Side-chain requirements of a nanobody against a GrpB family protein

The target was a GrpB family protein from Eubacteriales, possibly a single domain of it. The site lay mainly on its helices and presented aromatic and aliphatic side chains among polar and charged ones. The binder was a 120-residue nanobody, numbered here sequentially and not by an antibody convention.

Target sequence: MDSVAWNNYINFRDYLNTFTDKAKLYDSHKQKLALQFEDNRKIYTQRKQELINILLEEARLWRINT

Starting nanobody: QVQLVETGGGLVQAGGSLRLSCAASGNIFGIDMMGWFRQAPGKQRELVAAIRSDGNTDYADSVKGRFTISRDNTKGSVYLQMNSLKPEDTAVYYCAALQLGSSGRVYEYWGRGTQVTVSS

All structures and effects were computed, and none was measured experimentally. Each variant was made from the best design so far, the incumbent, and compared with it. Mutations were always in the nanobody.

Once tyrosine was put in place of Phe29 in CDR1, the predicted interaction was essentially preserved. The phenylalanine had only grazed target Arg41, whereas the added hydroxyl allowed a hydrogen bond to target Tyr44. That bond brought no evident advantage, and the starting design remained the incumbent.

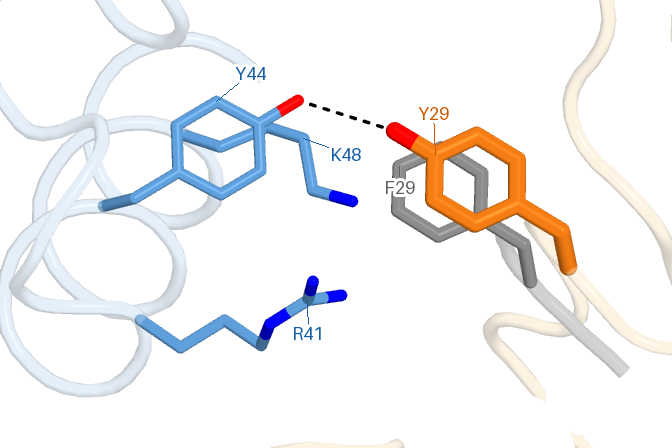
Tyrosine in place of Phe29 near target Arg41, Tyr44 and Lys48, with the old side chain gray, the new one orange and target residues blue. Throughout, dashed lines are the polar contacts of just the one model drawn; the text goes by what most predictions agree on, which may be fewer bonds.

With tyrosine again in place of Phe29, methionine in place of Asp32 in CDR1 and isoleucine in place of Leu100 in CDR3, predicted binding went up. Tyr29 now hydrogen-bonded to target Lys48. Met32 gave up the aspartate's hydrogen bond to target Tyr9 but packed against Tyr9, Phe12 and Ile52, a patch suited to a flexible nonpolar chain. Leu100 had touched that same patch, while Ile100 lay against target Phe12 and Tyr26.

Elsewhere in CDR3, Ser103 lost its hydrogen bonds to target Asp27, the Ser102 backbone bonded to target Lys30, and Leu98 and Arg105 reached target Ile10 and Asn17, respectively. No single mutation could be credited, and all three passed into the new incumbent.

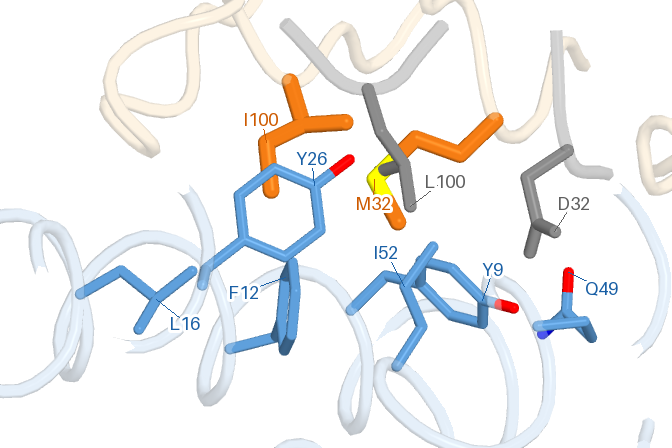
Isoleucine in place of Leu100 and methionine in place of Asp32, with target Tyr9, Phe12, Tyr26 and Ile52.

The modelled interface with tyrosine in place of Ile100 was far worse than the incumbent's. Isoleucine had packed against target Phe12 and Tyr26, but the variant could not be positioned reliably. The space there probably suited an aliphatic chain better than a bulky ring with a polar tip.

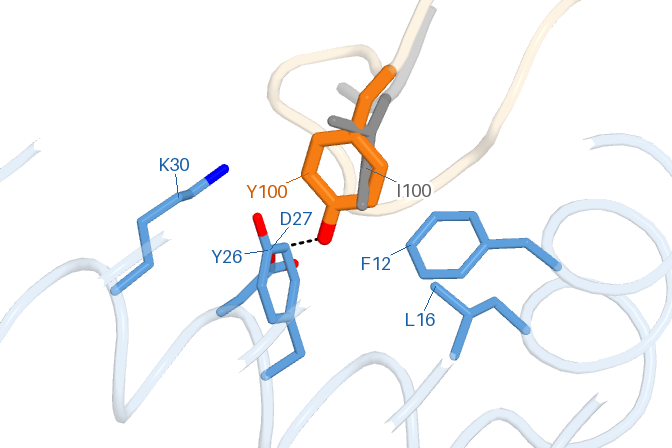
Tyrosine in place of Ile100, with target Phe12, Leu16 and Tyr26.

Isoleucine in place of Gly101 with glutamate in place of Arg105 amounted to a large downgrade in predicted binding. The glycine had skimmed target Tyr26 and Lys30, the arginine had rested on target Asn17, and no dependable complex emerged without them. Either a stiffer CDR3 or the reversed charge might have been responsible.

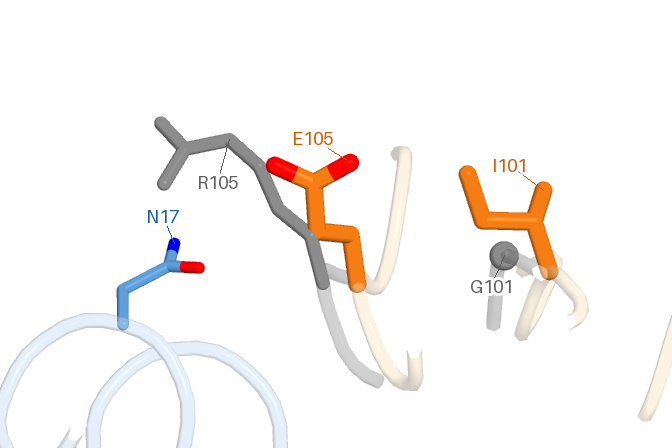
Isoleucine in place of Gly101 and glutamate in place of Arg105, with target Asn17.

After glycine was put in place of Ser102 and serine in place of Gly104, the nanobody was expected to hold on far more loosely. Ser102 had bonded through its backbone to target Lys30, and Gly104 had lain lightly against target Leu16, Asn17, Ala23 and Tyr26. The new binding mode was uncertain; moving the glycine may have disfavored the loop's shape.

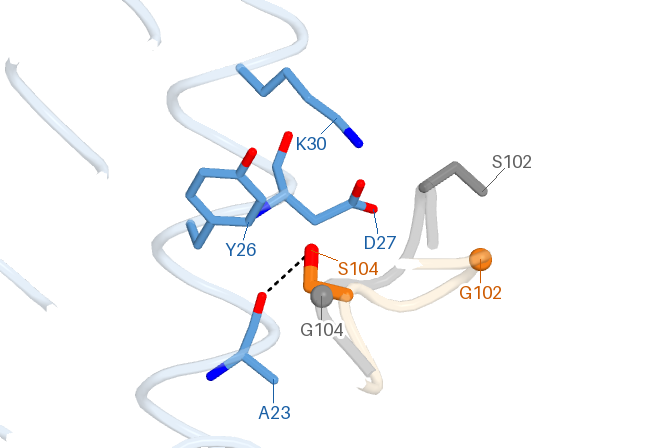
Glycine in place of Ser102 and serine in place of Gly104, with target Ala23, Tyr26, Asp27 and Lys30.

Once glutamate stood in place of Met32, leucine in place of Arg52 in CDR2 and leucine in place of Ile100, the predicted interaction was undermined. Glu32 kept target Tyr9 and formed a salt bridge with Lys48, but left Phe12 and Ile52. Leu52 only brushed target Ala5, as the arginine had brushed Tyr9.

Leu100 returned to its original patch and Ser103 regained target Asp27, while the contacts with target Lys48 from Tyr29, Ile10 from Leu98 and Lys30 from Ser102 disappeared. The new polar bonds apparently did not repay these losses.

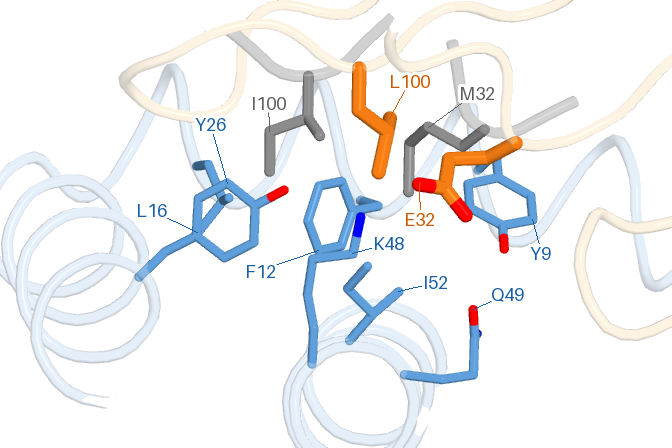
Leucine in place of Ile100 and glutamate in place of Met32, with target Tyr9, Phe12, Lys48 and Ile52.

With arginine in place of Gly35 in CDR1, predicted binding went down sharply. The glycine had made slight contact with target Trp6, and the variant found no trustworthy placement. A long, charged side chain probably crowded the space that the indole ring needed.

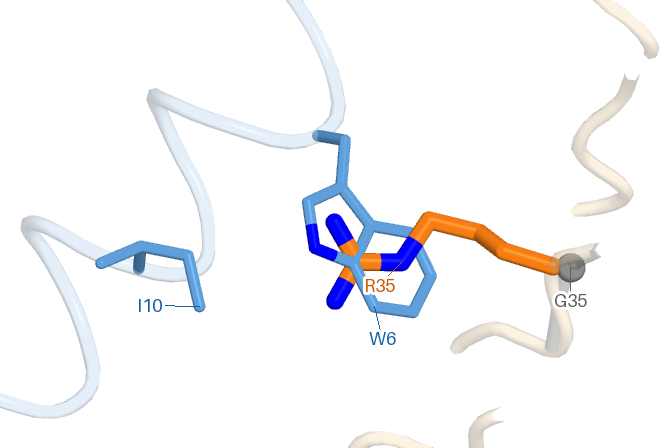
Arginine in place of Gly35, overlaid on the earlier design's pose, with target Trp6 and Ile10.

The modelled interface with tyrosine in place of Arg105 was better than the incumbent's, and the mutation was carried forward. Both residues packed against target Asn17, so the contacts alone did not explain the gain. A rigid ring may have offered the amide a better surface than a mobile, charged chain.

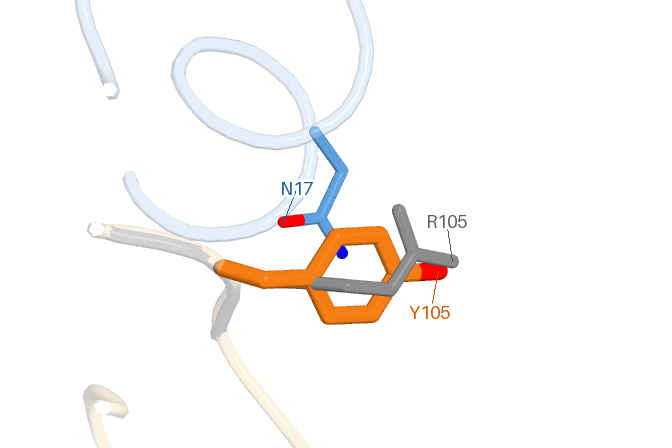
Tyrosine in place of Arg105, with target Asn17.

Leucine in place of Met32, together with glycine in place of Ala96 and tyrosine in place of Val106 in CDR3, was a severe downgrade in predicted binding. Met32 had covered the target's Tyr9 patch and Ala96 had touched target Trp6. Val106 had nestled among target Phe12, Arg13 and Leu16, its backbone bonded to Asn17. No reliable complex formed, plausibly because tyrosine overfilled the valine's niche, although that mutation was not isolated.

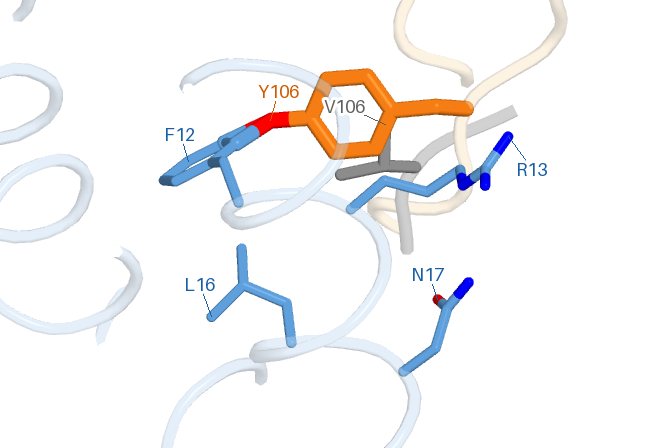
Tyrosine in place of Val106, with target Phe12, Arg13, Leu16 and Asn17.

After proline was put in place of Met33 in CDR1, the predicted hold was much looser. Methionine had packed against target Trp6 and Tyr9, and the variant's position was unresolved. In this background, the shorter side chain or constrained backbone may have left those rings poorly supported.

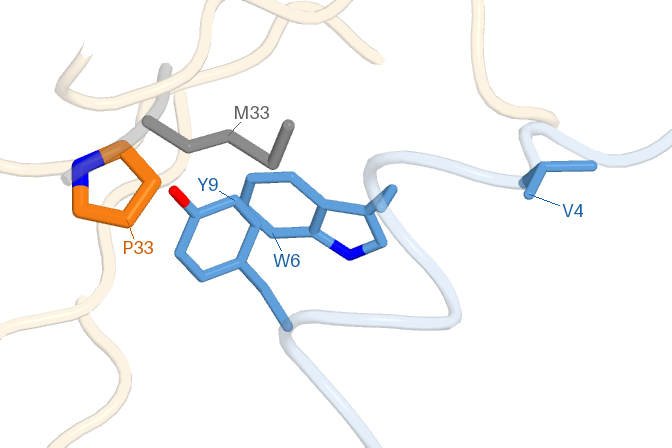
Proline in place of Met33, with target Val4, Trp6 and Tyr9.

Once aspartate stood in place of Ala96, glycine in place of Ser103 and glutamate in place of Tyr105, the predicted interaction was badly undermined. The original residues had met target Trp6, the Asp27 region and Asn17, respectively, but the variant had no credible arrangement. Burying a carboxylate beside the tryptophan was one possible cost.

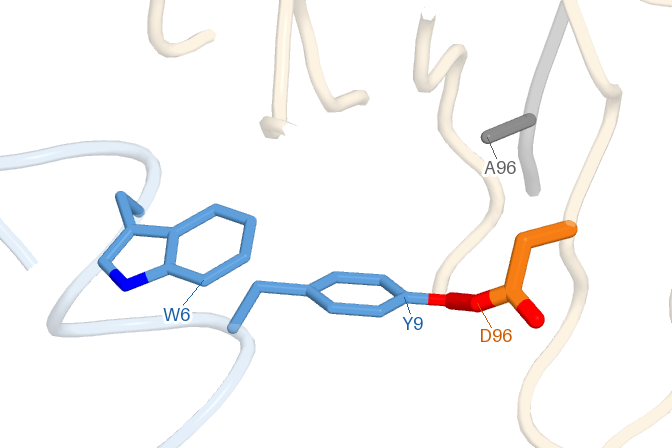
Aspartate in place of Ala96, with target Trp6 and Tyr9.

With leucine in place of Ser103, predicted binding fell steeply. Serine had only skirted target Ala23, Lys24 and Asp27, yet its replacement left the complex ill-defined. A large hydrophobic group presumably fitted poorly at this charged edge.

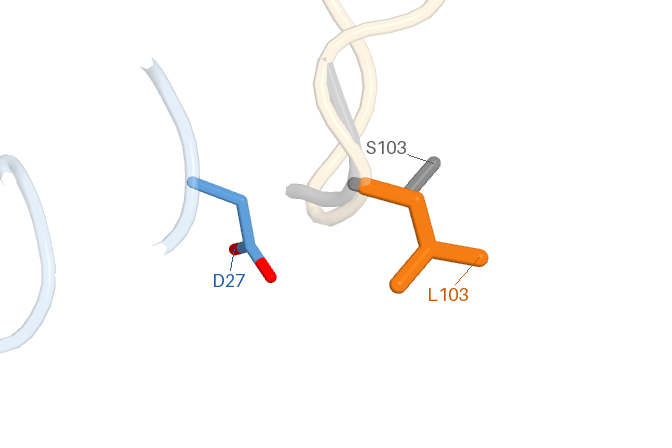
Leucine in place of Ser103, with target Asp27.

The modelled interface with phenylalanine in place of Asn56 in CDR2 and glutamine in place of Tyr105 was much worse than the incumbent's. Asn56 had made no consistent contact, while Tyr105 had lain on target Asn17. Losing that ring may have mattered, but the variant's uncertain placement left the cause open.

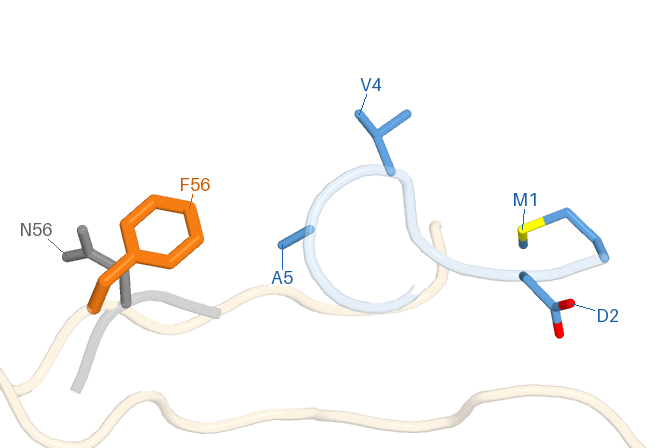
Phenylalanine in place of Asn56, with target Met1, Asp2, Val4 and Ala5.

Proline in place of Met34 in CDR1, tyrosine in place of Leu98 and arginine in place of Ser102 made a major downgrade in predicted binding. Met34 had grazed target Trp6, Leu98 had packed against target Trp6, Tyr9 and Ile10, and Ser102 had bonded to target Lys30. No convincing complex remained. A distorted backbone, crowding by the new ring or repulsion from the lysine could each have contributed.

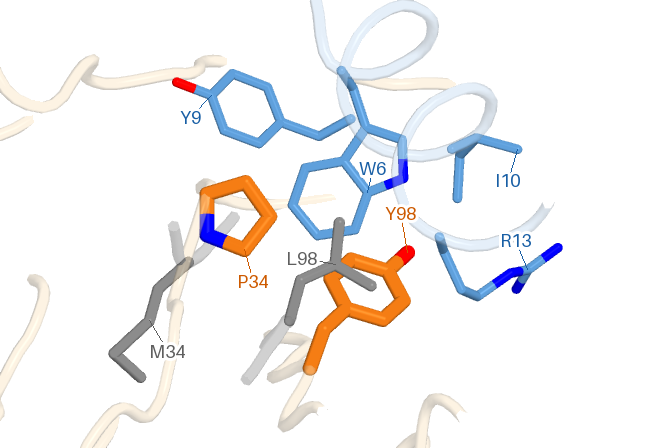
Tyrosine in place of Leu98 and proline in place of Met34, overlaid on the earlier design's pose, with target Trp6, Tyr9, Ile10 and Arg13.

After valine was put in place of Met33 and tyrosine in place of Arg52, the nanobody was predicted to hold on more tightly. Valine kept the methionine's contacts with target Trp6 and Tyr9. Where arginine had met only Tyr9, Tyr52 also packed against target Ala5 and hydrogen-bonded to the Trp6 backbone, although Met32 lost target Ile52. A compact residue and a broad ring may have complemented each other, and both entered the incumbent.

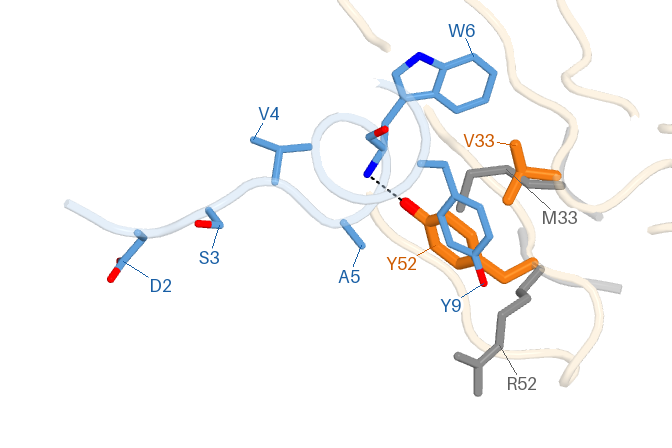
Valine in place of Met33 and tyrosine in place of Arg52, with target Ala5, Trp6 and Tyr9.

Once tyrosine stood in place of Met34, leucine in place of Ile100 and phenylalanine in place of Tyr105, the predicted interaction was greatly weakened. Tyr34 still just touched target Trp6, Phe105 still met target Asn17, and Leu100 added target Ile52 to Phe12 and Tyr26. These contacts did not account for the decline.

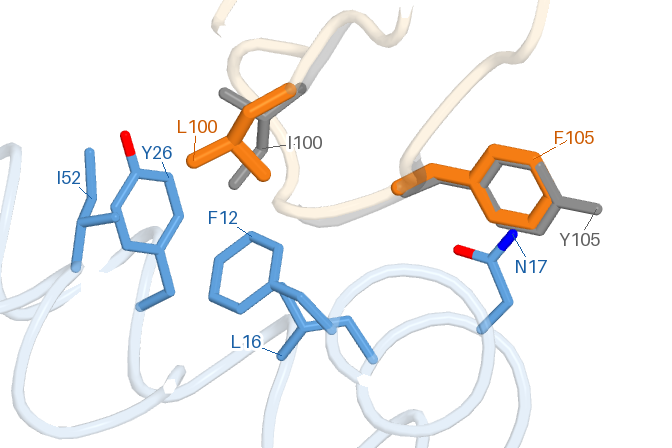
Leucine in place of Ile100 and phenylalanine in place of Tyr105, with target Phe12, Asn17, Tyr26 and Ile52.

With phenylalanine in place of Tyr29, histidine in place of Tyr52 and threonine in place of Leu98, predicted binding dropped heavily, and no placement was dependable. The hydroxyl that had bonded to target Lys48 was gone, and smaller, more polar residues replaced both partners of target Tyr9. Reduced nonpolar cover was a plausible cause.

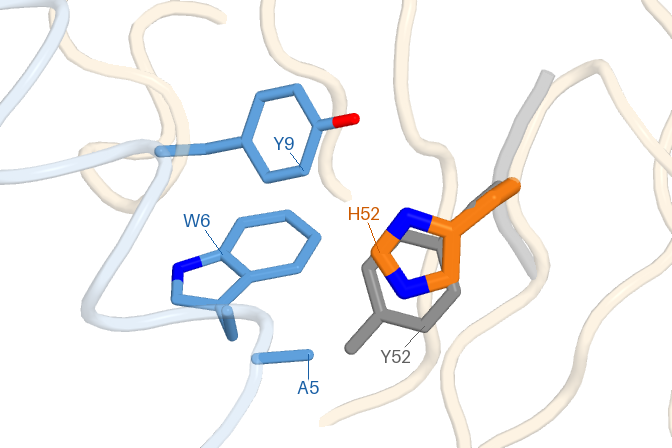
Histidine in place of Tyr52, overlaid on the earlier design's pose, with target Ala5, Trp6 and Tyr9.

The modelled interface with alanine in place of Gly104 was far poorer than the incumbent's. Glycine had sat close to target Leu16, Asn17, Ala23 and Tyr26, and one added methyl group left the binding mode in doubt. As the earlier serine variant had suggested, this position probably lacked room or required a backbone conformation favored by glycine.

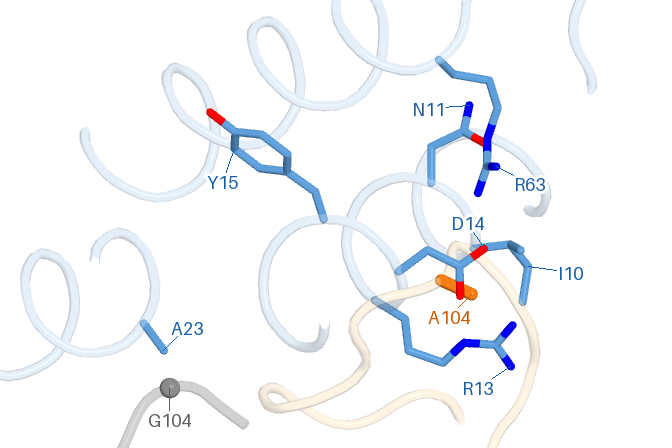
Alanine in place of Gly104, overlaid on the earlier design's pose, with target residues including Arg13, Tyr15 and Ala23.

Proline in place of Val33, phenylalanine in place of Tyr52 and aspartate in place of Glu108 in CDR3 were together an upgrade in predicted binding, and all were kept. Pro33 retained target Trp6 and Tyr9. Phe52 kept target Ala5 and Tyr9 and exchanged the hydrogen bond to Trp6 for packing against it, while Asp108 preserved the salt bridge to target Arg13. Nanobody Leu47 gained Trp6 as Leu98 lost it, and nanobody Asp58 bonded to target Ser3. Proline had fared badly beside Arg52, so its acceptance here suggested a dependence on context, perhaps on the ring at position 52.

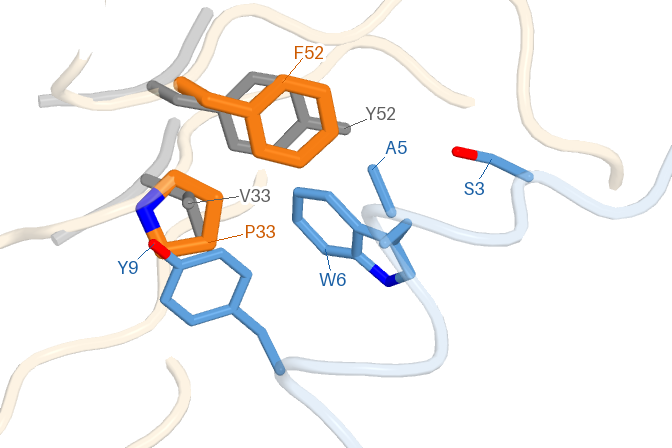
Phenylalanine in place of Tyr52 and proline in place of Val33, with target Ser3, Ala5, Trp6 and Tyr9.

This variant was the best overall, with a confidently modelled interface and far better predicted binding than the starting design. It differed from the start at Tyr29, Met32, Pro33, Phe52, Ile100, Tyr105 and Asp108.

Final nanobody: QVQLVETGGGLVQAGGSLRLSCAASGNIYGIMPMGWFRQAPGKQRELVAAIFSDGNTDYADSVKGRFTISRDNTKGSVYLQMNSLKPEDTAVYYCAALQIGSSGYVYDYWGRGTQVTVSS

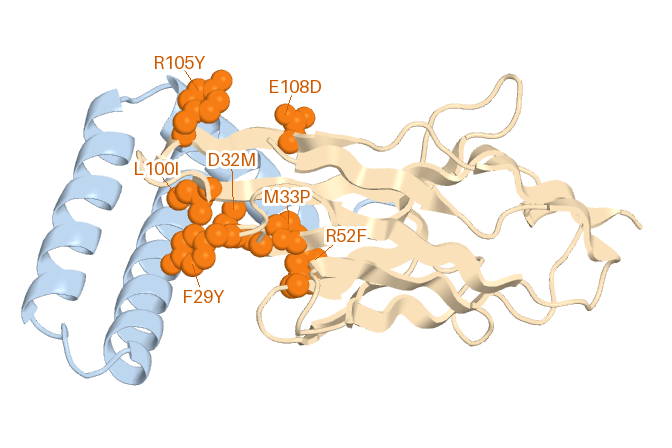
The final complex, with the target pale blue, the nanobody pale orange and side chains that differ from the start as orange spheres.

Taken together, the predictions favored nonpolar cover of the target's aromatic residues. Target Trp6 was enclosed by nanobody Pro33, Phe37, Leu47, Ala50, Phe52 and Ala96, target Tyr9 by Met32, Pro33, Phe52 and Leu98, and target Phe12 by Met32, Ile100 and Val106. The preferred nanobody paired an aromatic ring at position 52 with a compact residue at 33, kept aliphatic chains at 98, 100 and 106, and carried tyrosine at 105 against target Asn17. Polar links completed the interface, from Tyr29, Asp58, the Ser102 backbone and Asp108 to target Lys48, Ser3, Lys30 and Arg13, respectively.

Single mutations argued against arginine at nanobody position 35, tyrosine at 100, leucine at 103, even a methyl group at 104, and proline at 33 without its accompanying changes. Less directly, the predictions disfavored trading nonpolar packing for charge at positions 32 and 96.